# Reshaping a nanobody against a gephyrin-like target

The starting design is a 118-residue nanobody (VHH) modelled against a gephyrin-like protein from a bony vertebrate.

Target sequence: MQGILDPRPTIIKARLSCDVKLDPRPEYHRCILTWHHQEPLPWAQSTGTQMSSRLMSMRSANGLLMLPPKTEQYVELHKGEVVDVMVIGRL

Starting nanobody: QVQLVETGGGLVQAGGSLRLSCATSGFISDGDLLGWYRQAPGKERELVASILTVPYIYYADSVKGRFTISRDNAKNTISLEMNSLKPDDTAVYYCNIEDLLSDEPPNWGQGTQVTVSS

Co-folded model of the target and the binder:
Amino acid sequence: MQGILDPRPTIIKARLSCDVKLDPRPEYHRCILTWHHQEPLPWAQSTGTQMSSRLMSMRSANGLLMLPPKTEQYVELHKGEVVDVMVIGRL
Amino acid sequence: QVQLVETGGGLVQAGGSLRLSCATSGFISDGDLLGWYRQAPGKERELVASILTVPYIYYADSVKGRFTISRDNAKNTISLEMNSLKPDDTAVYYCNIEDLLSDEPPNWGQGTQVTVSS
Repeated sequence: MQGILDPRPTIIKARLSCDVKLDPRPEYHRCILTWHHQEPLPWAQSTGTQMSSRLMSMRSANGLLMLPPKTEQYVELHKGEVVDVMVIGRL
Repeated sequence: QVQLVETGGGLVQAGGSLRLSCATSGFISDGDLLGWYRQAPGKERELVASILTVPYIYYADSVKGRFTISRDNAKNTISLEMNSLKPDDTAVYYCNIEDLLSDEPPNWGQGTQVTVSS
């Protein structure tokens, strides 16, 4: 039942695989979601963090990491923090 | 590529309202970021508002509470409702579709001029 009529993307919670510095604007990074044994949340590893791997990362990504804008209080997120990820393919 | 046509600009007095529209010629996918940018003479183009999906909507601090971005799925259009306009809002406004699943540069329209007189 995959349908062109499903207007809402699936957004899930995932843990960041590495620290990330936030931009003043929201950013959306391609990522790979990986579930580990006995862990309830997957880990999201950004595939766009290295310039040399970006073309390859498009073919392997199954998620879109949704980073909030930085604030005066929070200028970065740390490994293990829970973030939103839009699912962009079959898991 | 997708064609983008901005309409709805014009001259308006401070405190007034305008509604900008952006017609797109193609289909929008889940990985597309839809946005409105503006550029005043001699300044860099700045993001005013963007929408990926509800509730993931962003507004620049300078327009928050006054501007509303929306999408009309039936008409395949992106809109920017601008209220309580200020002279500082004067700029050429551009809509944009950015394919977040690609490294291709964003596609831009020709823009529409908004001029807010004091």

Numbering runs sequentially along each chain rather than following an antibody scheme. The binder lies across several target strands and neighbouring loops. Its Leu33, Leu52 and Leu100, one from each CDR, gather around target Tyr28. In CDR2, binder Tyr56 rests on target Ile11, Met66 and Asp84, while in CDR3, binder Asp103 forms a salt bridge with target Arg30.

All structures and outcomes here come from computer predictions, with nothing measured in the laboratory. Each design is made from, and compared with, the best so far, called the baseline.

## 1. Tyr56Leu + Ser102Ala

Problem: Binder Tyr56 packs on target Ile11, Met66 and Asp84 and hydrogen-bonds to Asp84, while binder Ser102 grazes target Arg30 and Met58. Does Tyr56Leu + Ser102Ala retain less predicted affinity than the baseline?

Solution: Yes, it is predicted to retain less, and the baseline stays. No reliable pose emerges. Losing tyrosine's ring and hydroxyl is a plausible cause, but the two replacements cannot be separated here.

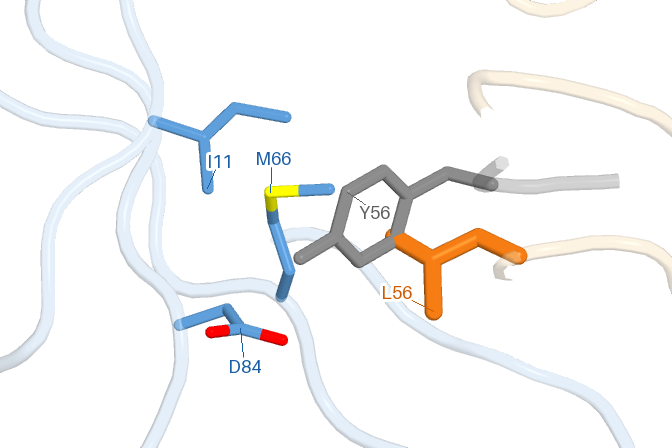
Tyr56Leu near target Ile11, Met66 and Asp84, with the old side chain gray, the new one orange and target residues blue. Only one of the repeated predictions is pictured each time, with dashes for its possible hydrogen bonds; the text counts only contacts that most of the models share.

## 2. Leu34Val + Ile57Thr

Problem: Neither binder Leu34 in CDR1 nor Ile57 in CDR2 touches the target consistently. Does Leu34Val + Ile57Thr help or hurt predicted binding?

Solution: Neither, so the baseline stands. The new side chains also stay clear of the target, which probably explains the tolerance, although binder Leu101 picks up target Leu64.

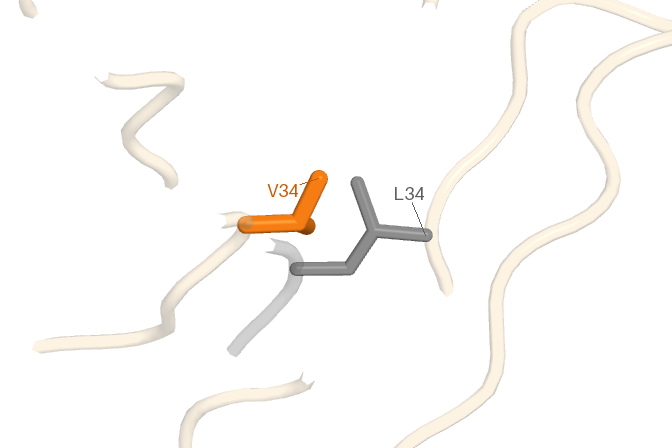
Leu34Val, with no target residue near enough to draw.

## 3. Tyr58His

Problem: Binder Tyr58 in CDR2 lies against target Pro26 and Pro69. How would Tyr58His change the modelled interaction?

Solution: It likely wouldn't change its strength, and it is not kept. The pose shifts, His58 touches only Pro26, and binder Asp103 leaves target Arg54. A smaller ring seems sufficient here.

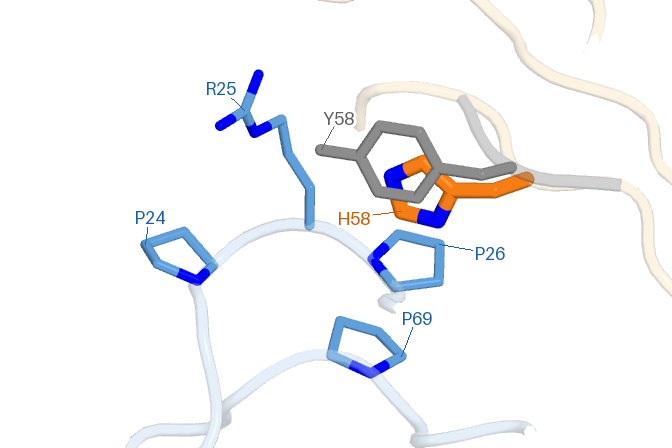
Tyr58His beside target Pro24, Arg25, Pro26 and Pro69.

## 4. Leu52Ile

Problem: Binder Leu52 in CDR2 packs against target Tyr28 and Met66. Would you expect Leu52Ile to loosen the binder's hold?

Solution: No, the predicted hold is about the same, and the baseline remains. In a shifted pose, Ile52 keeps Tyr28 but loses Met66, binder Asp30 meets target Pro7, and binder Asp103 leaves target Arg54. Either isomer can apparently cover the tyrosine.

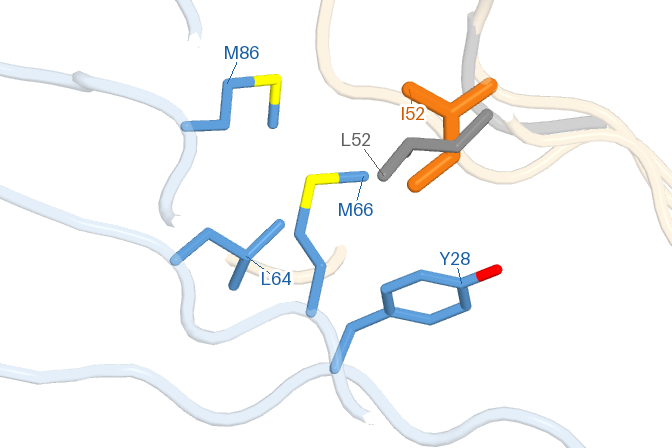
Leu52Ile among target Tyr28, Leu64, Met66 and Met86.

## 5. Leu101Ile

Problem: Binder Leu101 in CDR3 touches target Ile88, and its backbone hydrogen-bonds to target Arg30. What does Leu101Ile do to predicted affinity?

Solution: It leaves it essentially unchanged and is set aside. Ile101 keeps Ile88 but loses the hydrogen bond, suggesting that this bond contributes little.

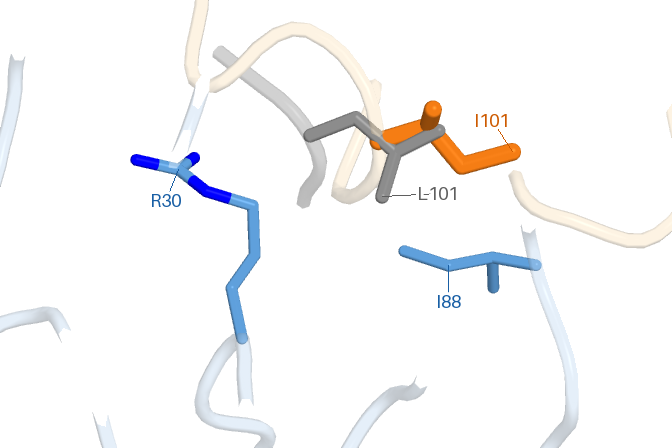
Leu101Ile next to target Arg30 and Ile88.

## 6. Leu52Ile + Thr53Val

Problem: Binder Leu52 contacts target Tyr28 and Met66, and its neighbour Thr53 rests on target Pro9. Does Leu52Ile + Thr53Val retain less predicted affinity than the baseline?

Solution: No, it is predicted to hold more, and it becomes the baseline. Ile52 packs on Tyr28 and target Met86, Val53 stays on Pro9, and binder Tyr58 trades target Pro69 for Arg25. Valine has a methyl in place of threonine's hydroxyl, which should suit proline's nonpolar ring. Since Leu52Ile alone was neutral, the gain probably comes from Val53 or from the pairing.

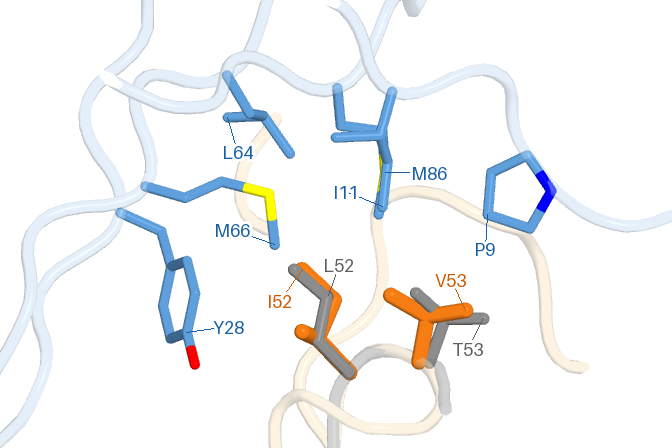
Leu52Ile + Thr53Val facing target Pro9, Ile11, Tyr28, Leu64, Met66 and Met86.

## 7. Asp30Trp

Problem: In the current baseline, binder Asp30 in CDR1 touches only target Pro9. Does Asp30Trp help or hurt predicted binding?

Solution: It helps in the model and is carried forward. Trp30 spreads along the target loop from Asp6 to Pro9 and hydrogen-bonds to the backbone of Asp6 and Pro7. The backbone of binder Val54 also gains a hydrogen bond to target Arg8. The indole likely suits this loop because it offers both a broad face and a hydrogen-bond donor.

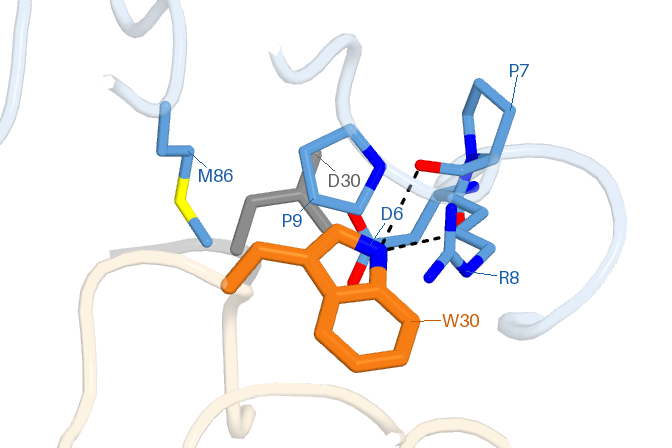
Asp30Trp alongside target Asp6, Pro7, Arg8, Pro9 and Met86.

## 8. Trp30Lys

Problem: Binder Trp30 covers target Asp6 through Pro9 and bonds to that loop's backbone. How would Trp30Lys change the modelled interaction?

Solution: It would be expected to weaken it, so Trp30 stays. Lys30 touches only Pro9, and the bond from binder Val54 to target Arg8 disappears. A positive charge near Asp6 seems a poor substitute for a broad, rigid ring.

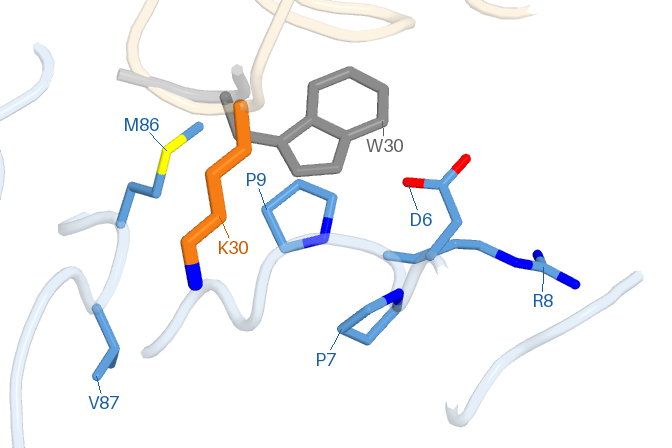
Trp30Lys near target Asp6 to Pro9, Met86 and Val87.

## 9. Leu33Val + Leu101Phe

Problem: Binder Leu33 in CDR1 leans on target Tyr28. Binder Leu101 here touches target Leu64 and Ile88, with its backbone bonded to target Arg30. Would you expect Leu33Val + Leu101Phe to loosen the hold?

Solution: Yes, the predicted hold loosens, and the pair is dropped. Val33 still meets Tyr28, while Phe101 packs on Arg30, Leu64 and Ile88 without the hydrogen bond. Ile101 lost that bond harmlessly, so a short valine or a bulky phenyl ring is the likelier cause, though neither is isolated.

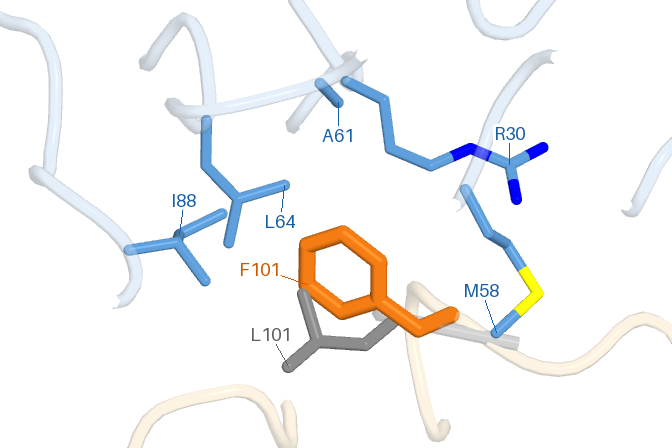
Leu101Phe amid target Arg30, Met58, Ala61, Leu64 and Ile88.

## 10. Gly31Asp + Ile52Asn

Problem: Binder Gly31 in CDR1 has no lasting target contact, while Ile52 sits on target Tyr28 and Met86. What does Gly31Asp + Ile52Asn do to predicted affinity?

Solution: It lowers it sharply in the model, and the baseline stands. The pose moves, with Asp31 touching target Pro9 and Asn52 hydrogen-bonding to Tyr28 in place of the earlier packing. Binder Trp30 loses target Pro7 and binder Val54 loses target Arg8, despite new CDR2 contacts with target Met66 and Pro68. A polar amide may fit this greasy patch badly, or replacing the flexible glycine may strain CDR1.

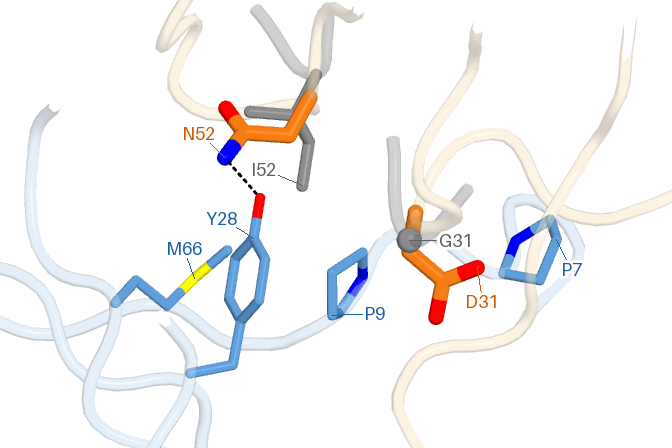
Ile52Asn + Gly31Asp near target Pro7, Pro9, Tyr28 and Met66, with the old binder laid onto the new pose.

## 11. Leu33Ile + Ile52Val

Problem: Binder Leu33 and Ile52 both press on target Tyr28, and Ile52 also reaches target Met86. Does Leu33Ile + Ile52Val retain less predicted affinity than the baseline?

Solution: Yes, far less is predicted, and neither replacement is kept. Both residues still touch Tyr28, but Val52 swaps Met86 for target Met66. Binder Val54 loses its bond to target Arg8, while the backbone of binder Leu100 gains one to target Arg30. These contacts hardly explain so large a drop, though the fit around Tyr28 may be sensitive to shape.

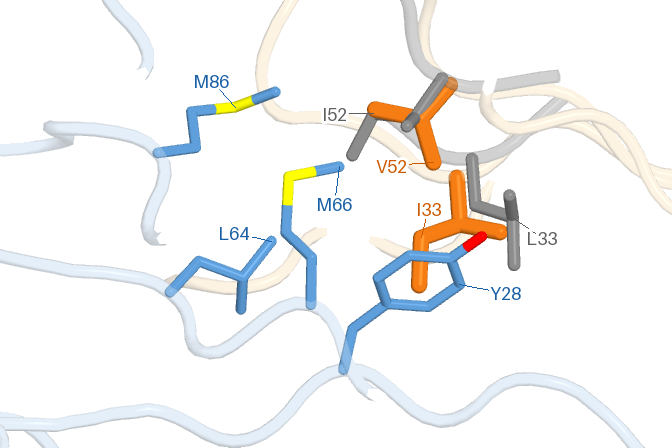
Ile52Val + Leu33Ile around target Tyr28, Leu64, Met66 and Met86.

## 12. Val54Trp + Glu98Lys + Glu104Asp

Problem: Binder Val54 in CDR2 bonds to target Arg8 through its backbone, while Glu98 and Glu104 in CDR3 make no persistent target contact. Does Val54Trp + Glu98Lys + Glu104Asp help or hurt predicted binding?

Solution: It helps in the model, and all three enter the baseline. Trp54 keeps the backbone bond, and Lys98 and Asp104 stay off the target. Binder Trp30 gains packing on target Met86 and loses it on Pro7. The contacts do not reveal which replacement matters, and the effect may be indirect, through loop shape or overall charge.

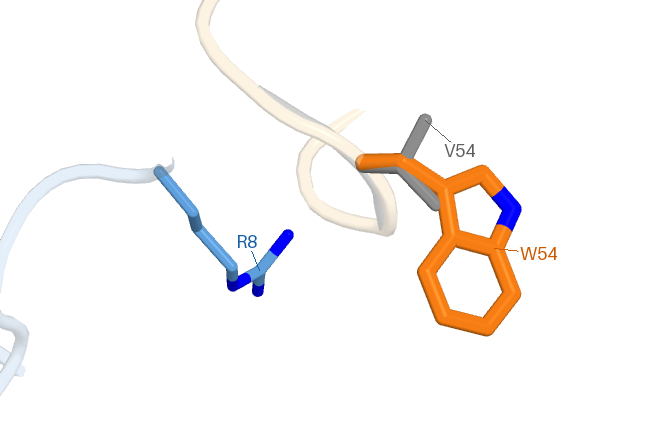
Val54Trp beside target Arg8.

## 13. Leu101Met

Problem: Binder Leu101 rests on target Ile88, its backbone bonded to target Arg30. How would Leu101Met change the modelled interaction?

Solution: It likely wouldn't change its strength, so leucine stays. Met101 loses the bond but touches target Arg30, Ala61, Leu64 and Ile88, and binder Trp30 regains packing on target Pro7. Methionine's flexibility may offset the value of its longer reach.

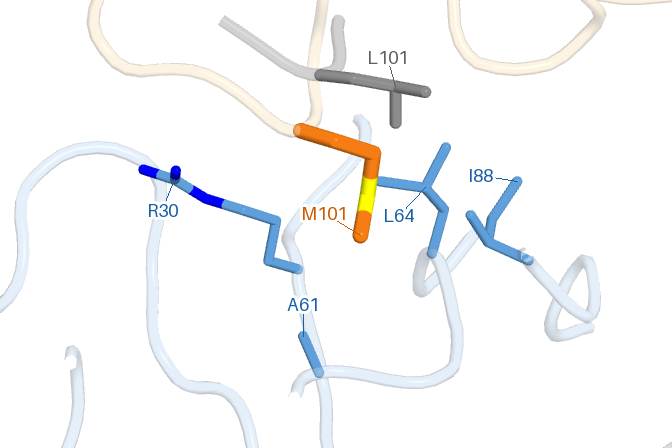
Leu101Met among target Arg30, Ala61, Leu64 and Ile88.

## 14. Leu101Met + Ser102Thr

Problem: Binder Leu101 contacts target Arg30 and Ile88, and Ser102 only brushes Arg30. Would you expect Leu101Met + Ser102Thr to loosen the hold?

Solution: No, the predicted hold is much the same, as is the baseline afterwards. Met101 keeps the backbone bond this time and packs on target Arg30, Leu64 and Ile88. Thr102 skims target Arg30 and Met58, and binder Trp30 again packs on target Pro7. This edge of the interface appears to tolerate modest changes without rewarding them.

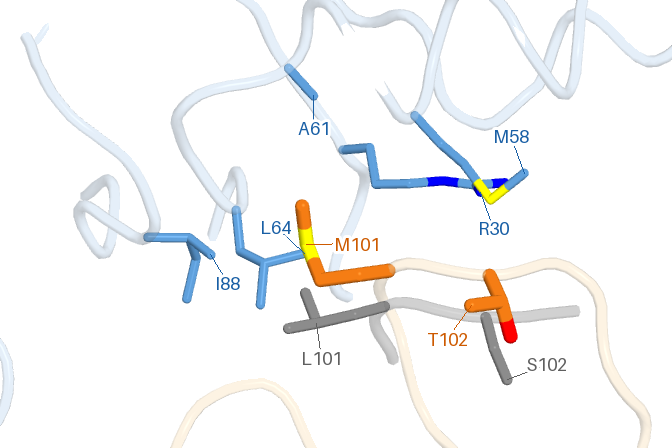
Leu101Met + Ser102Thr near target Arg30, Met58, Ala61, Leu64 and Ile88.

## 15. Trp30Asp + Ile52Leu + Val53Asn

Problem: Binder Trp30 spans the target's Asp6 to Pro9 loop and Met86, Ile52 contacts target Tyr28 and Met86, and Val53 sits on target Pro9. What does Trp30Asp + Ile52Leu + Val53Asn do to predicted affinity?

Solution: It lowers it greatly in the model, and the baseline is retained. Asp30 gives up the ring's contacts and puts a negative charge near target Asp6, while Leu52 and Asn53 keep their predecessors' partners. Binder Trp54 loses its bond to target Arg8, and binder Tyr58 moves from target Arg25 to Pro69. Designs 7 and 8 point to the missing tryptophan as a likely cause, and polar Asn53 may add to it.

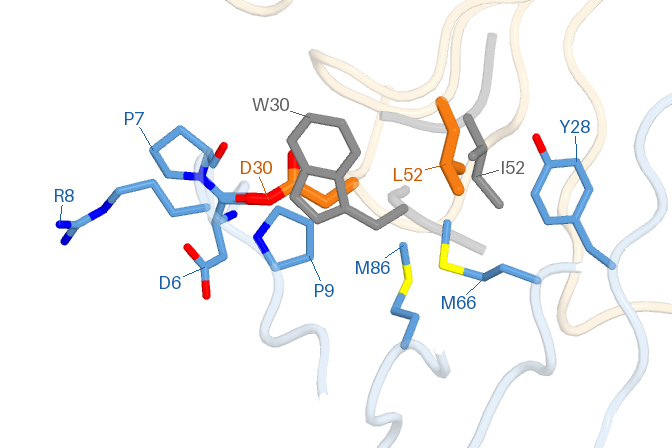
Trp30Asp + Ile52Leu by target Asp6 to Pro9, Tyr28, Met66 and Met86.

## 16. Tyr56Ser

Problem: Binder Tyr56 still packs on target Ile11, Met66 and Asp84 and hydrogen-bonds to Asp84. Does Tyr56Ser retain less predicted affinity than the baseline?

Solution: Yes, it is predicted to retain far less, so tyrosine stays. The model cannot place the binder with confidence. Serine keeps a hydroxyl but is probably too short to reach Asp84 or cover the nonpolar residues. Together with design 1, this suggests the site needs both ring and hydroxyl.

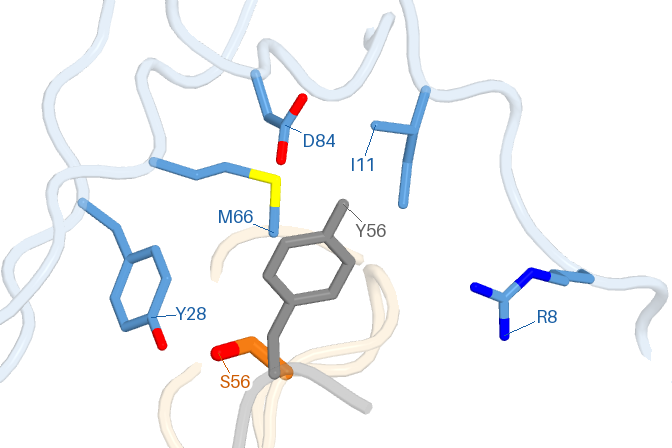
Tyr56Ser laid onto the earlier design's pose, near target Arg8, Ile11, Tyr28, Met66 and Asp84.

## 17. Tyr58His

Problem: Binder Tyr58 now lies on target Arg25 and Pro26. In this setting, does Tyr58His help or hurt predicted binding?

Solution: Neither, and the baseline is unchanged. His58 keeps both contacts, so, as in design 3, a smaller ring appears to serve equally well.

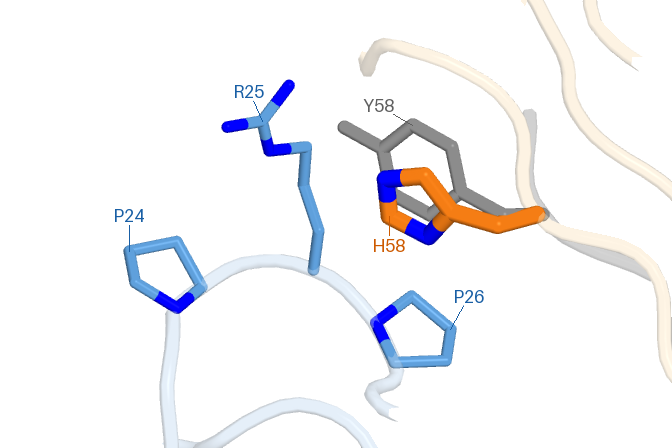
Tyr58His next to target Pro24, Arg25 and Pro26.

## What this target wants from a binder

The best design overall is design 12, which carries Asp30Trp + Leu52Ile + Thr53Val + Val54Trp + Glu98Lys + Glu104Asp. Its predicted binding is far better than the starting design's, although the modelled interface is only moderately confident.

Final nanobody: QVQLVETGGGLVQAGGSLRLSCATSGFISWGDLLGWYRQAPGKERELVASIIVWPYIYYADSVKGRFTISRDNAKNTISLEMNSLKPDDTAVYYCNIKDLLSDDPPNWGQGTQVTVSS

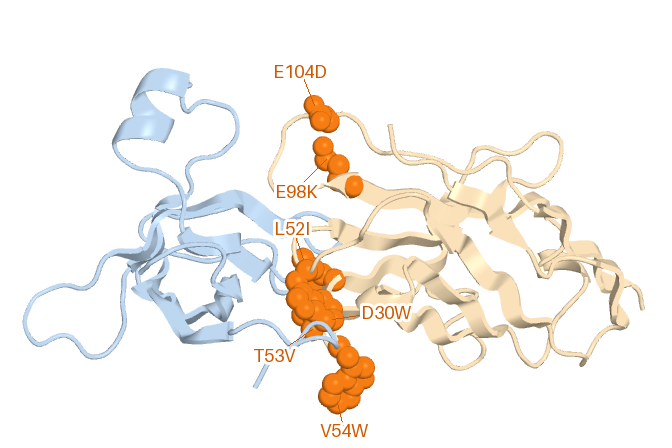
The whole final complex, with the target pale blue, the binder pale orange and side chains that differ from the start as orange spheres.

The predictions favor two aromatic anchors on the binder: Trp30 along the target's Asp6 to Pro9 loop, and Tyr56 over target Ile11 and Met66 with its hydroxyl reaching Asp84. Between them they favor closely fitted nonpolar side chains, with binder Leu33 and Ile52 on target Tyr28 and binder Val53 on target Pro9. The backbone bond from binder position 54 to target Arg8 is missing in several poorer designs and may signal good seating.

Binder Leu100 on target Tyr28 and Leu64, and binder Asp103 paired with target Arg30, persist but were never varied. Binder position 58 accepts tyrosine or histidine, and position 101 accepts leucine, isoleucine or methionine.

The predictions argue against a charged residue at binder position 30 or a small one at 56. Less certainly, since these came in combinations, they also disfavor polar or shorter side chains at 52 and beta-branched ones at 33.